# Minibinder design review: a STAS domain protein from Chromatiaceae

The target was a putative NTP binding protein from Chromatiaceae, containing a STAS domain.

Target sequence: MSAGKKKSAQNSVLTLGGELTIYTVTETLSRLRAYLKEHDSCELDLAGVTEIDSAGLQLLLWTRRTAAEQGARFHLAARSDAVAEVLAILQLEPVFDDGSATRAVEDPA

Starting binder: GSNESEYAVLRFLRDENGNPVYKLAKKVIDEDTGEIKELYVIPVPSSKAQKVILVLLEAEENGESADEAIEKIKKIIN

Every structure and binding outcome here came from computational prediction, and none was measured.

## The binder's strands and helix position 50

The first candidate, K37→S, changed a lysine on the binder's third strand that had no stable contact with the target. After this mutation, the binder was predicted to hold on more tightly than the starting design. The serine made no stable contact either, so the contacts did not explain the gain. This became the working design.

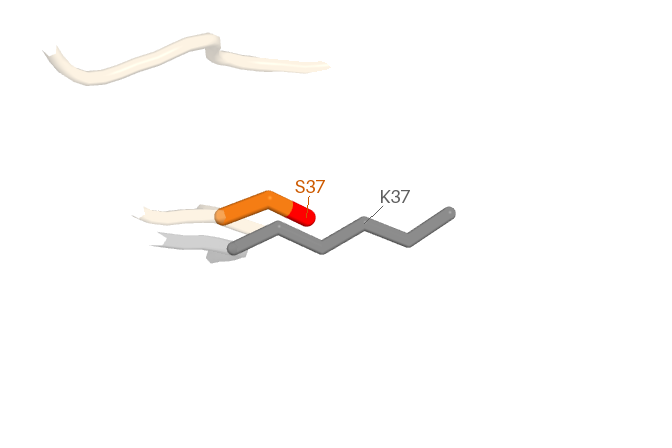
Binder mutation K37→S, with the old side chain gray and the new one orange; target residues, blue in close-ups, were too distant to draw. Throughout, dashed lines are the polar contacts of just the one model drawn; the discussion ignores those that don't recur across predictions.

In V9→T + Q50→E, the first-strand valine had rested against target I22, while the helix glutamine had touched target L90 and hydrogen-bonded to its backbone. The change hurt predicted binding badly and was dropped. No reliable bound structure emerged. Added polarity beside I22 or negative charge near L90 could have been responsible.

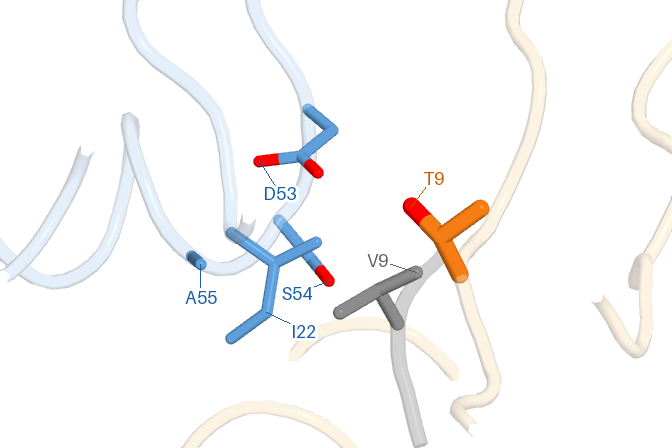
Binder mutation V9→T with target I22, D53, S54 and A55.

F12→Y + Q50→I replaced the same glutamine and a first-strand phenylalanine that lay against target D53, S54, V86 and L90. For this pair, modelled binding got far worse, and the binder could not be placed with confidence. A buried tyrosine hydroxyl may have been costly, but the mutations were not separated.

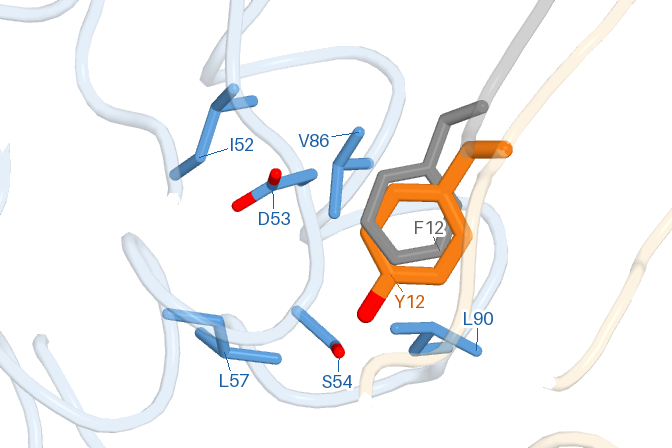
Binder mutation F12→Y with target D53, S54, V86 and L90.

L10→N altered a first-strand residue whose backbone hydrogen-bonded to target S54. When it was applied, predicted binding went down sharply. The hydrogen bonds survived, leaving the loss unexplained by contacts. Asparagine is a poor strand former and may have destabilized this segment.

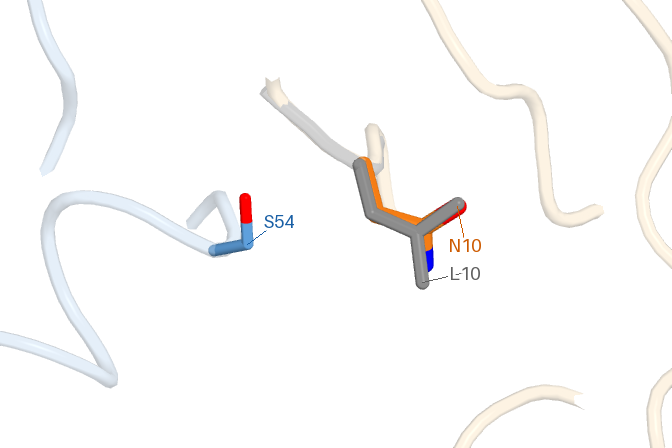
Binder mutation L10→N with target S54.

## The target's I22 loop and L90 surface

K27→Y replaced a second-strand lysine that only grazed target I22. Here the mutation raised computed binding and joined the working design. The tyrosine packed against target I22 and Y23, and binder E60 gained a hydrogen bond to target Q58. A broad ring probably covered this hydrophobic loop better than a flexible, charged chain.

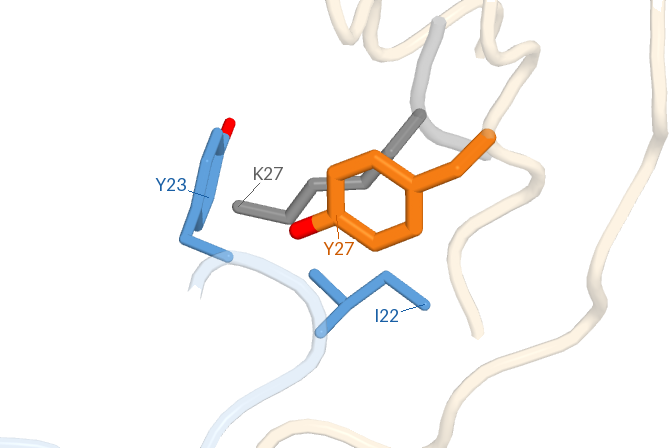
Binder mutation K27→Y with target I22 and Y23.

I53→F + E61→D changed the binder's helix, where the isoleucine had brushed target L57 and the glutamate had no persistent partner in the working design. With both mutations, the binder was predicted to grip more tightly, and both were kept. F53 nestled among target S54, L57, Q58, L61, L90 and L92, while D61 found no lasting contact. Binder F12 also reached target L57, and binder Q50 gained packing and a hydrogen bond with target Q91. The larger ring plausibly filled a mostly hydrophobic hollow, although neither mutation was tried alone.

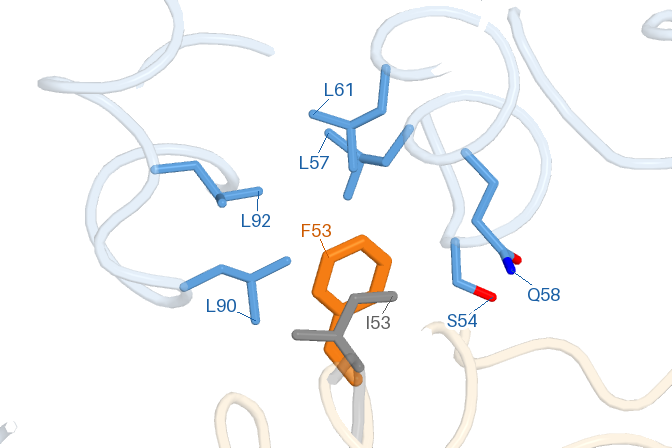
Binder mutation I53→F with target S54, L57, Q58, L61, L90 and L92.

Q50→K replaced the glutamine that now touched and hydrogen-bonded to target L90 and Q91. The change was neutral for predicted binding and was not kept. Lysine preserved these contacts except the bond to the L90 backbone, suggesting that this bond was dispensable.

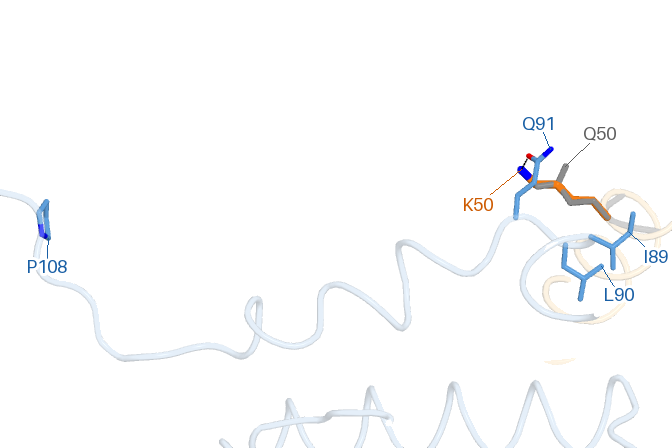
Binder mutation Q50→K with target I89, L90, Q91 and P108.

I36→T altered a third-strand residue that leaned on target Y23. Modelled binding stayed about where it was, and the working design stood. Threonine still touched Y23, probably helped by its similar branched shape, and binder R11 gained a salt bridge to target D53.

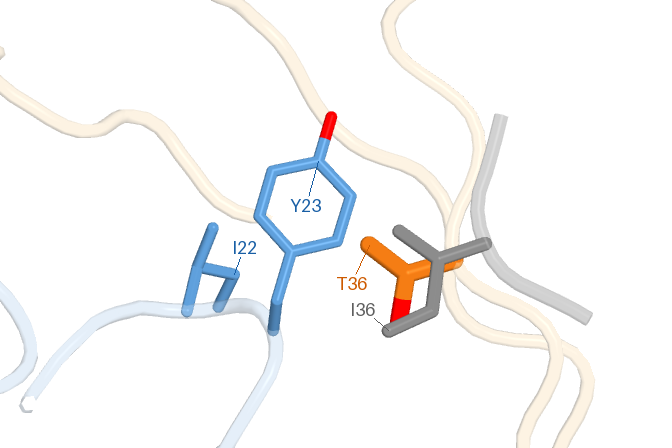
Binder mutation I36→T with target I22 and Y23.

L57→F enlarged a binder helix residue that lay against target Q58 and L61. With it applied, predicted binding stayed flat, so leucine remained. The ring touched only L61, and binder F12 lost contact with target L57. Extra bulk apparently offered nothing at this turn of the helix.

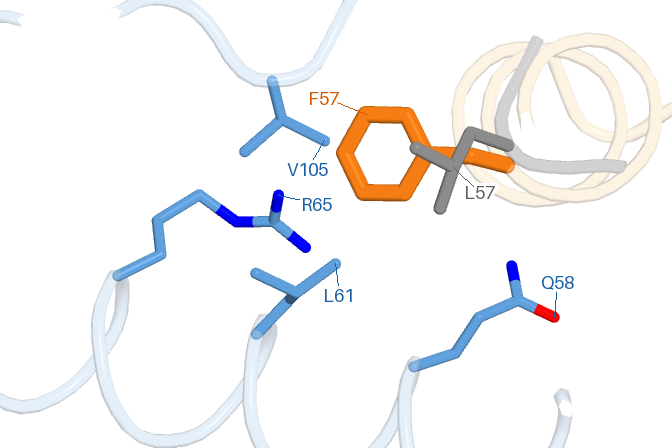
Binder mutation L57→F with target Q58, L61, R65 and V105.

## The target's E51 to Q58 stretch and its neighbours

In R11→P + L13→K, both on the first strand, the arginine had formed a salt bridge with target E51, which the leucine scarcely reached. Here the pair lowered computed binding greatly. K13 took over the salt bridge, while P11 only skimmed target D53. Binder F12 lost target L57, and binder Q50 lost its hydrogen bond to target Q91. Proline may have distorted the strand, though its effect was not isolated.

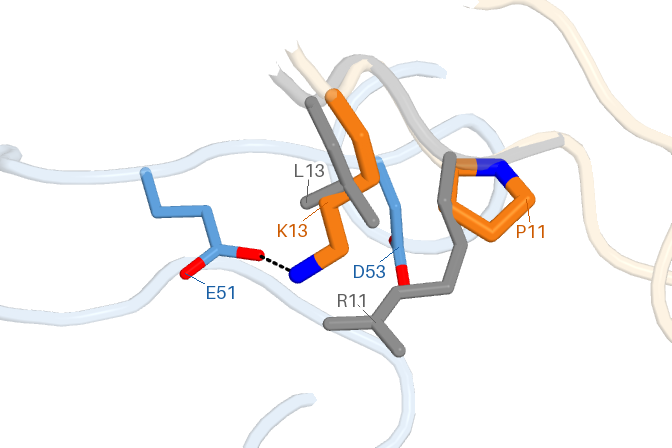
Binder mutations R11→P + L13→K with target E51 and D53.

L10→T changed the residue whose backbone paired with target S54. Afterwards, the binder was expected to hold on about as tightly as the working design, which was retained. The S54 bonds persisted, although binder F12 lost target L57 and binder Q50 lost its hydrogen bonds to target L90 and Q91. Threonine suits strands, which could explain why it was tolerated where the similarly polar asparagine was not.

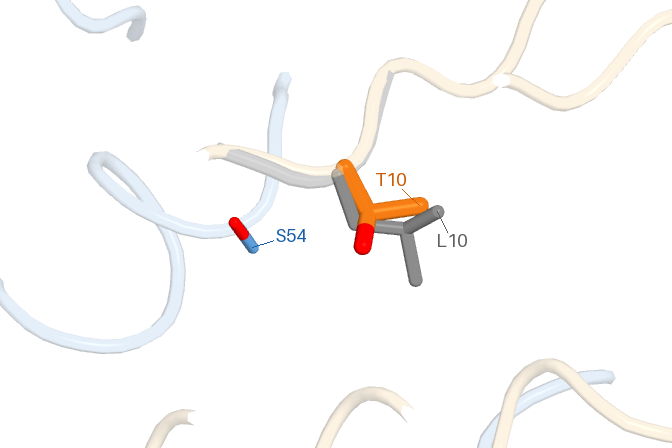
Binder mutation L10→T with target S54.

E60→D shortened the helix residue that hydrogen-bonded to target Q58. The change made little difference to predicted binding and was set aside. Aspartate hardly reached Q58, so that bond probably contributed little, as is common where water competes for polar groups.

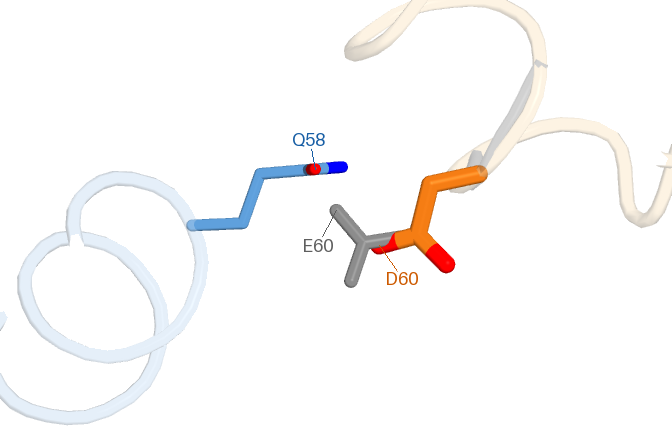
Binder mutation E60→D with target Q58.

F12→D removed the ring seated against target D53, L57, V86 and L90. For this candidate, modelled binding got much worse. The aspartate lost that packing and sat near the similarly charged target E85, while binder Q50 lost its packing on target L90 and its bond to target Q91. Lost hydrophobic burial and charge repulsion were the likely causes.

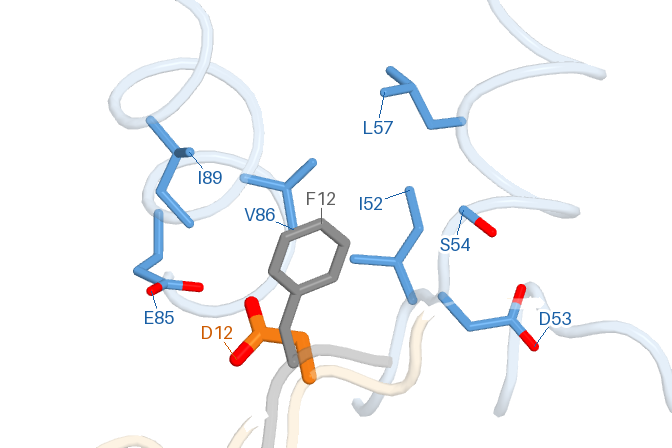
Binder mutation F12→D with target D53, L57, E85 and V86.

## The target's L90 region and the binder's sheet

Q50→S trimmed the side chain that packed and hydrogen-bonded with target L90 and Q91. When it was applied, predicted binding stayed level, and glutamine was retained. Serine made only glancing contact with target I89 and L90, suggesting that the working design relied little on this side chain.

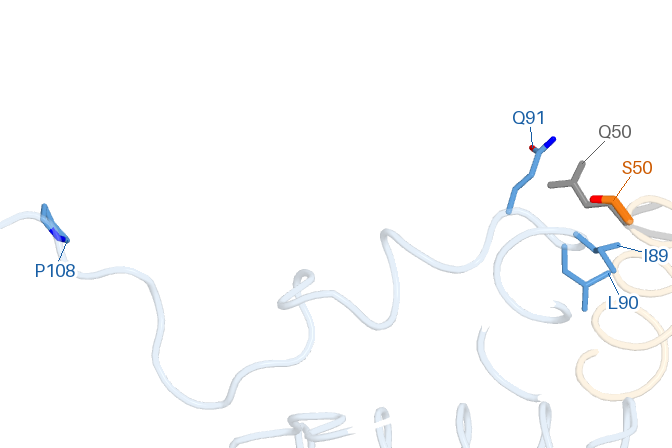
Binder mutation Q50→S with target I89, L90, Q91 and P108.

L10→R + R11→F replaced the backbone partner of target S54 and the salt-bridge partner of target E51. Here the mutations lowered computed binding steeply. R10 formed salt bridges with target E19 and E51 and touched target Y23 and D53, while F11 lay against target S54 and L90. Binder V9 left target I22 and D53 to take over the S54 bonds, and binder A8 met I22 as binder Y7 lost it. The strand appeared to have slipped by one residue into a poorer alignment.

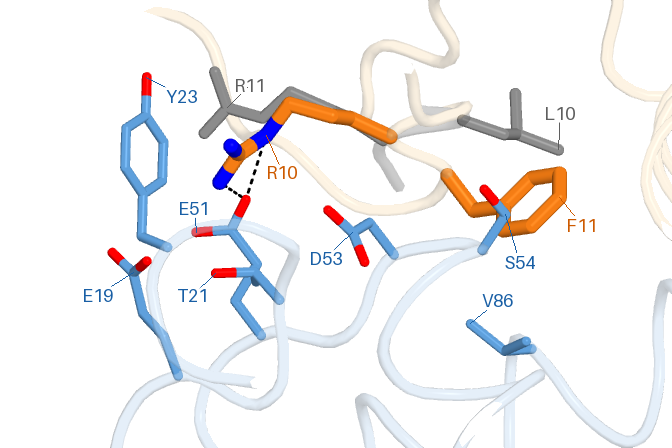
Binder mutations L10→R + R11→F, with the old binder laid onto the new pose, beside target E19, Y23, E51, D53 and S54.

V9→T, now alone, changed the valine touching target I22 and D53. The binder was predicted to hold on about as firmly as the working design, and valine stayed. Threonine, similar in shape, kept the I22 contact but lost D53. This cast suspicion on Q50→E in the earlier pair, although the working design had changed in between.

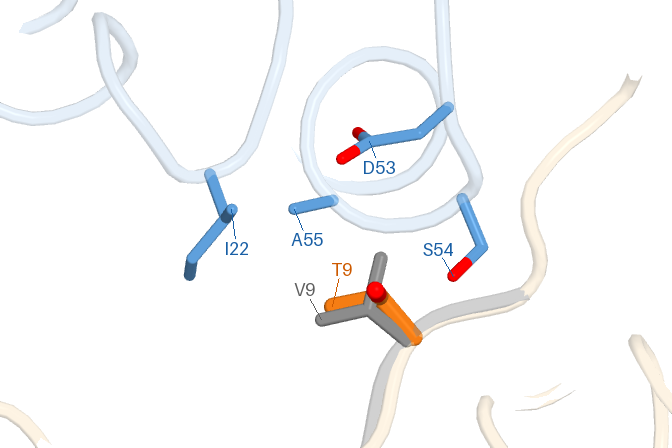
Binder mutation V9→T with target I22, D53, S54 and A55.

Q50→R put a longer, positive side chain in place of the glutamine engaging target L90 and Q91. The change was neutral for modelled binding and was not adopted. Arginine lost the Q91 hydrogen bond but kept the other contacts, bonded to the backbone of target E106 and, along with binder L54, touched target P108. Those residues lay near the target's C-terminus, where flexibility may have limited their value.

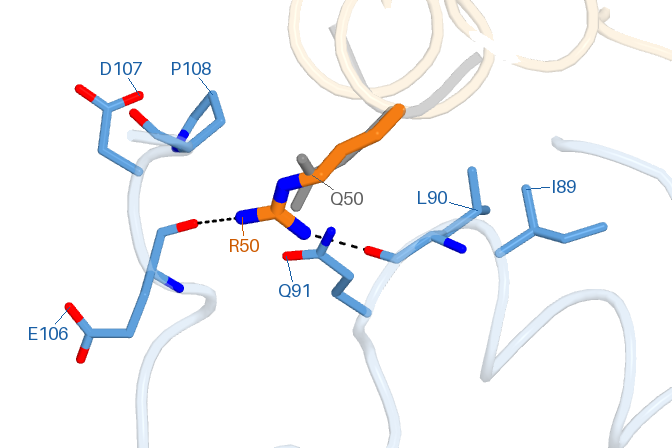
Binder mutation Q50→R with target L90, Q91, E106 and P108.

Y22→L replaced a second-strand tyrosine in faint contact with target E85 and I89. Predicted binding remained about where it was, so tyrosine stayed. Both the leucine and binder F12 now packed against I89, which was perhaps too peripheral to add much.

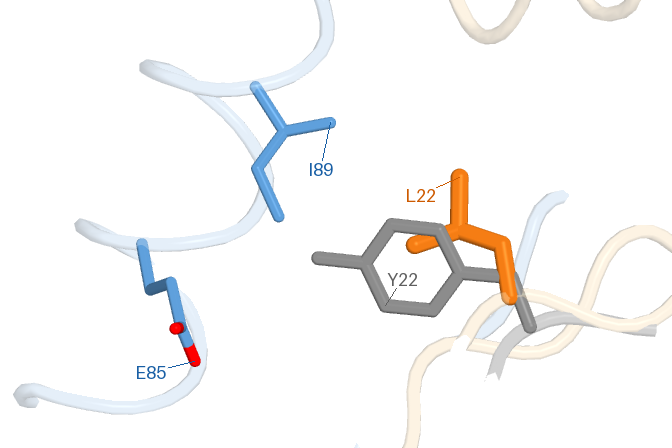
Binder mutation Y22→L with target E85 and I89.

## The whole interface

The best design carried K37→S + K27→Y + I53→F + E61→D. It was predicted to bind far better than the start, with a confidently modelled interface.

Final binder: GSNESEYAVLRFLRDENGNPVYKLAKYVIDEDTGEISELYVIPVPSSKAQKVFLVLLEAEDNGESADEAIEKIKKIIN

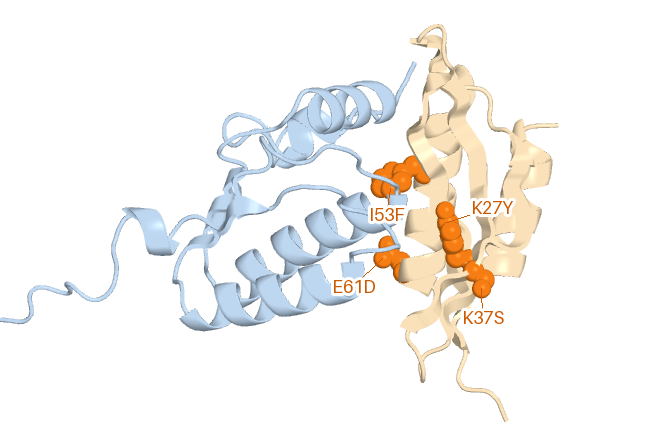
The final complex, with the target pale blue, the binder pale orange and side chains that differ from the start as orange spheres.

The predictions favored a binder strand hydrogen-bonded through its backbone to target S54, with strand-compatible leucine or threonine at position 10 and phenylalanine at 12 against target L57, V86 and L90. They also favored tyrosine at binder position 27 over target I22 and Y23, serine at 37 and, probably, phenylalanine at 53 among the target's leucines. In the best design, binder Y7, V9, I29 and I36 also covered the I22 loop, while binder R11 and R14 paired with target E51 and E85.

Binder position 50 accepted glutamine, lysine, serine or arginine, and the single mutations at 9, 22, 36, 57 and 60 mattered little. The predictions argued against asparagine at 10 and aspartate at 12. Glutamate at 50, F12→Y + Q50→I, R11→P + L13→K and L10→R + R11→F also warranted caution, although that evidence came only from paired mutations.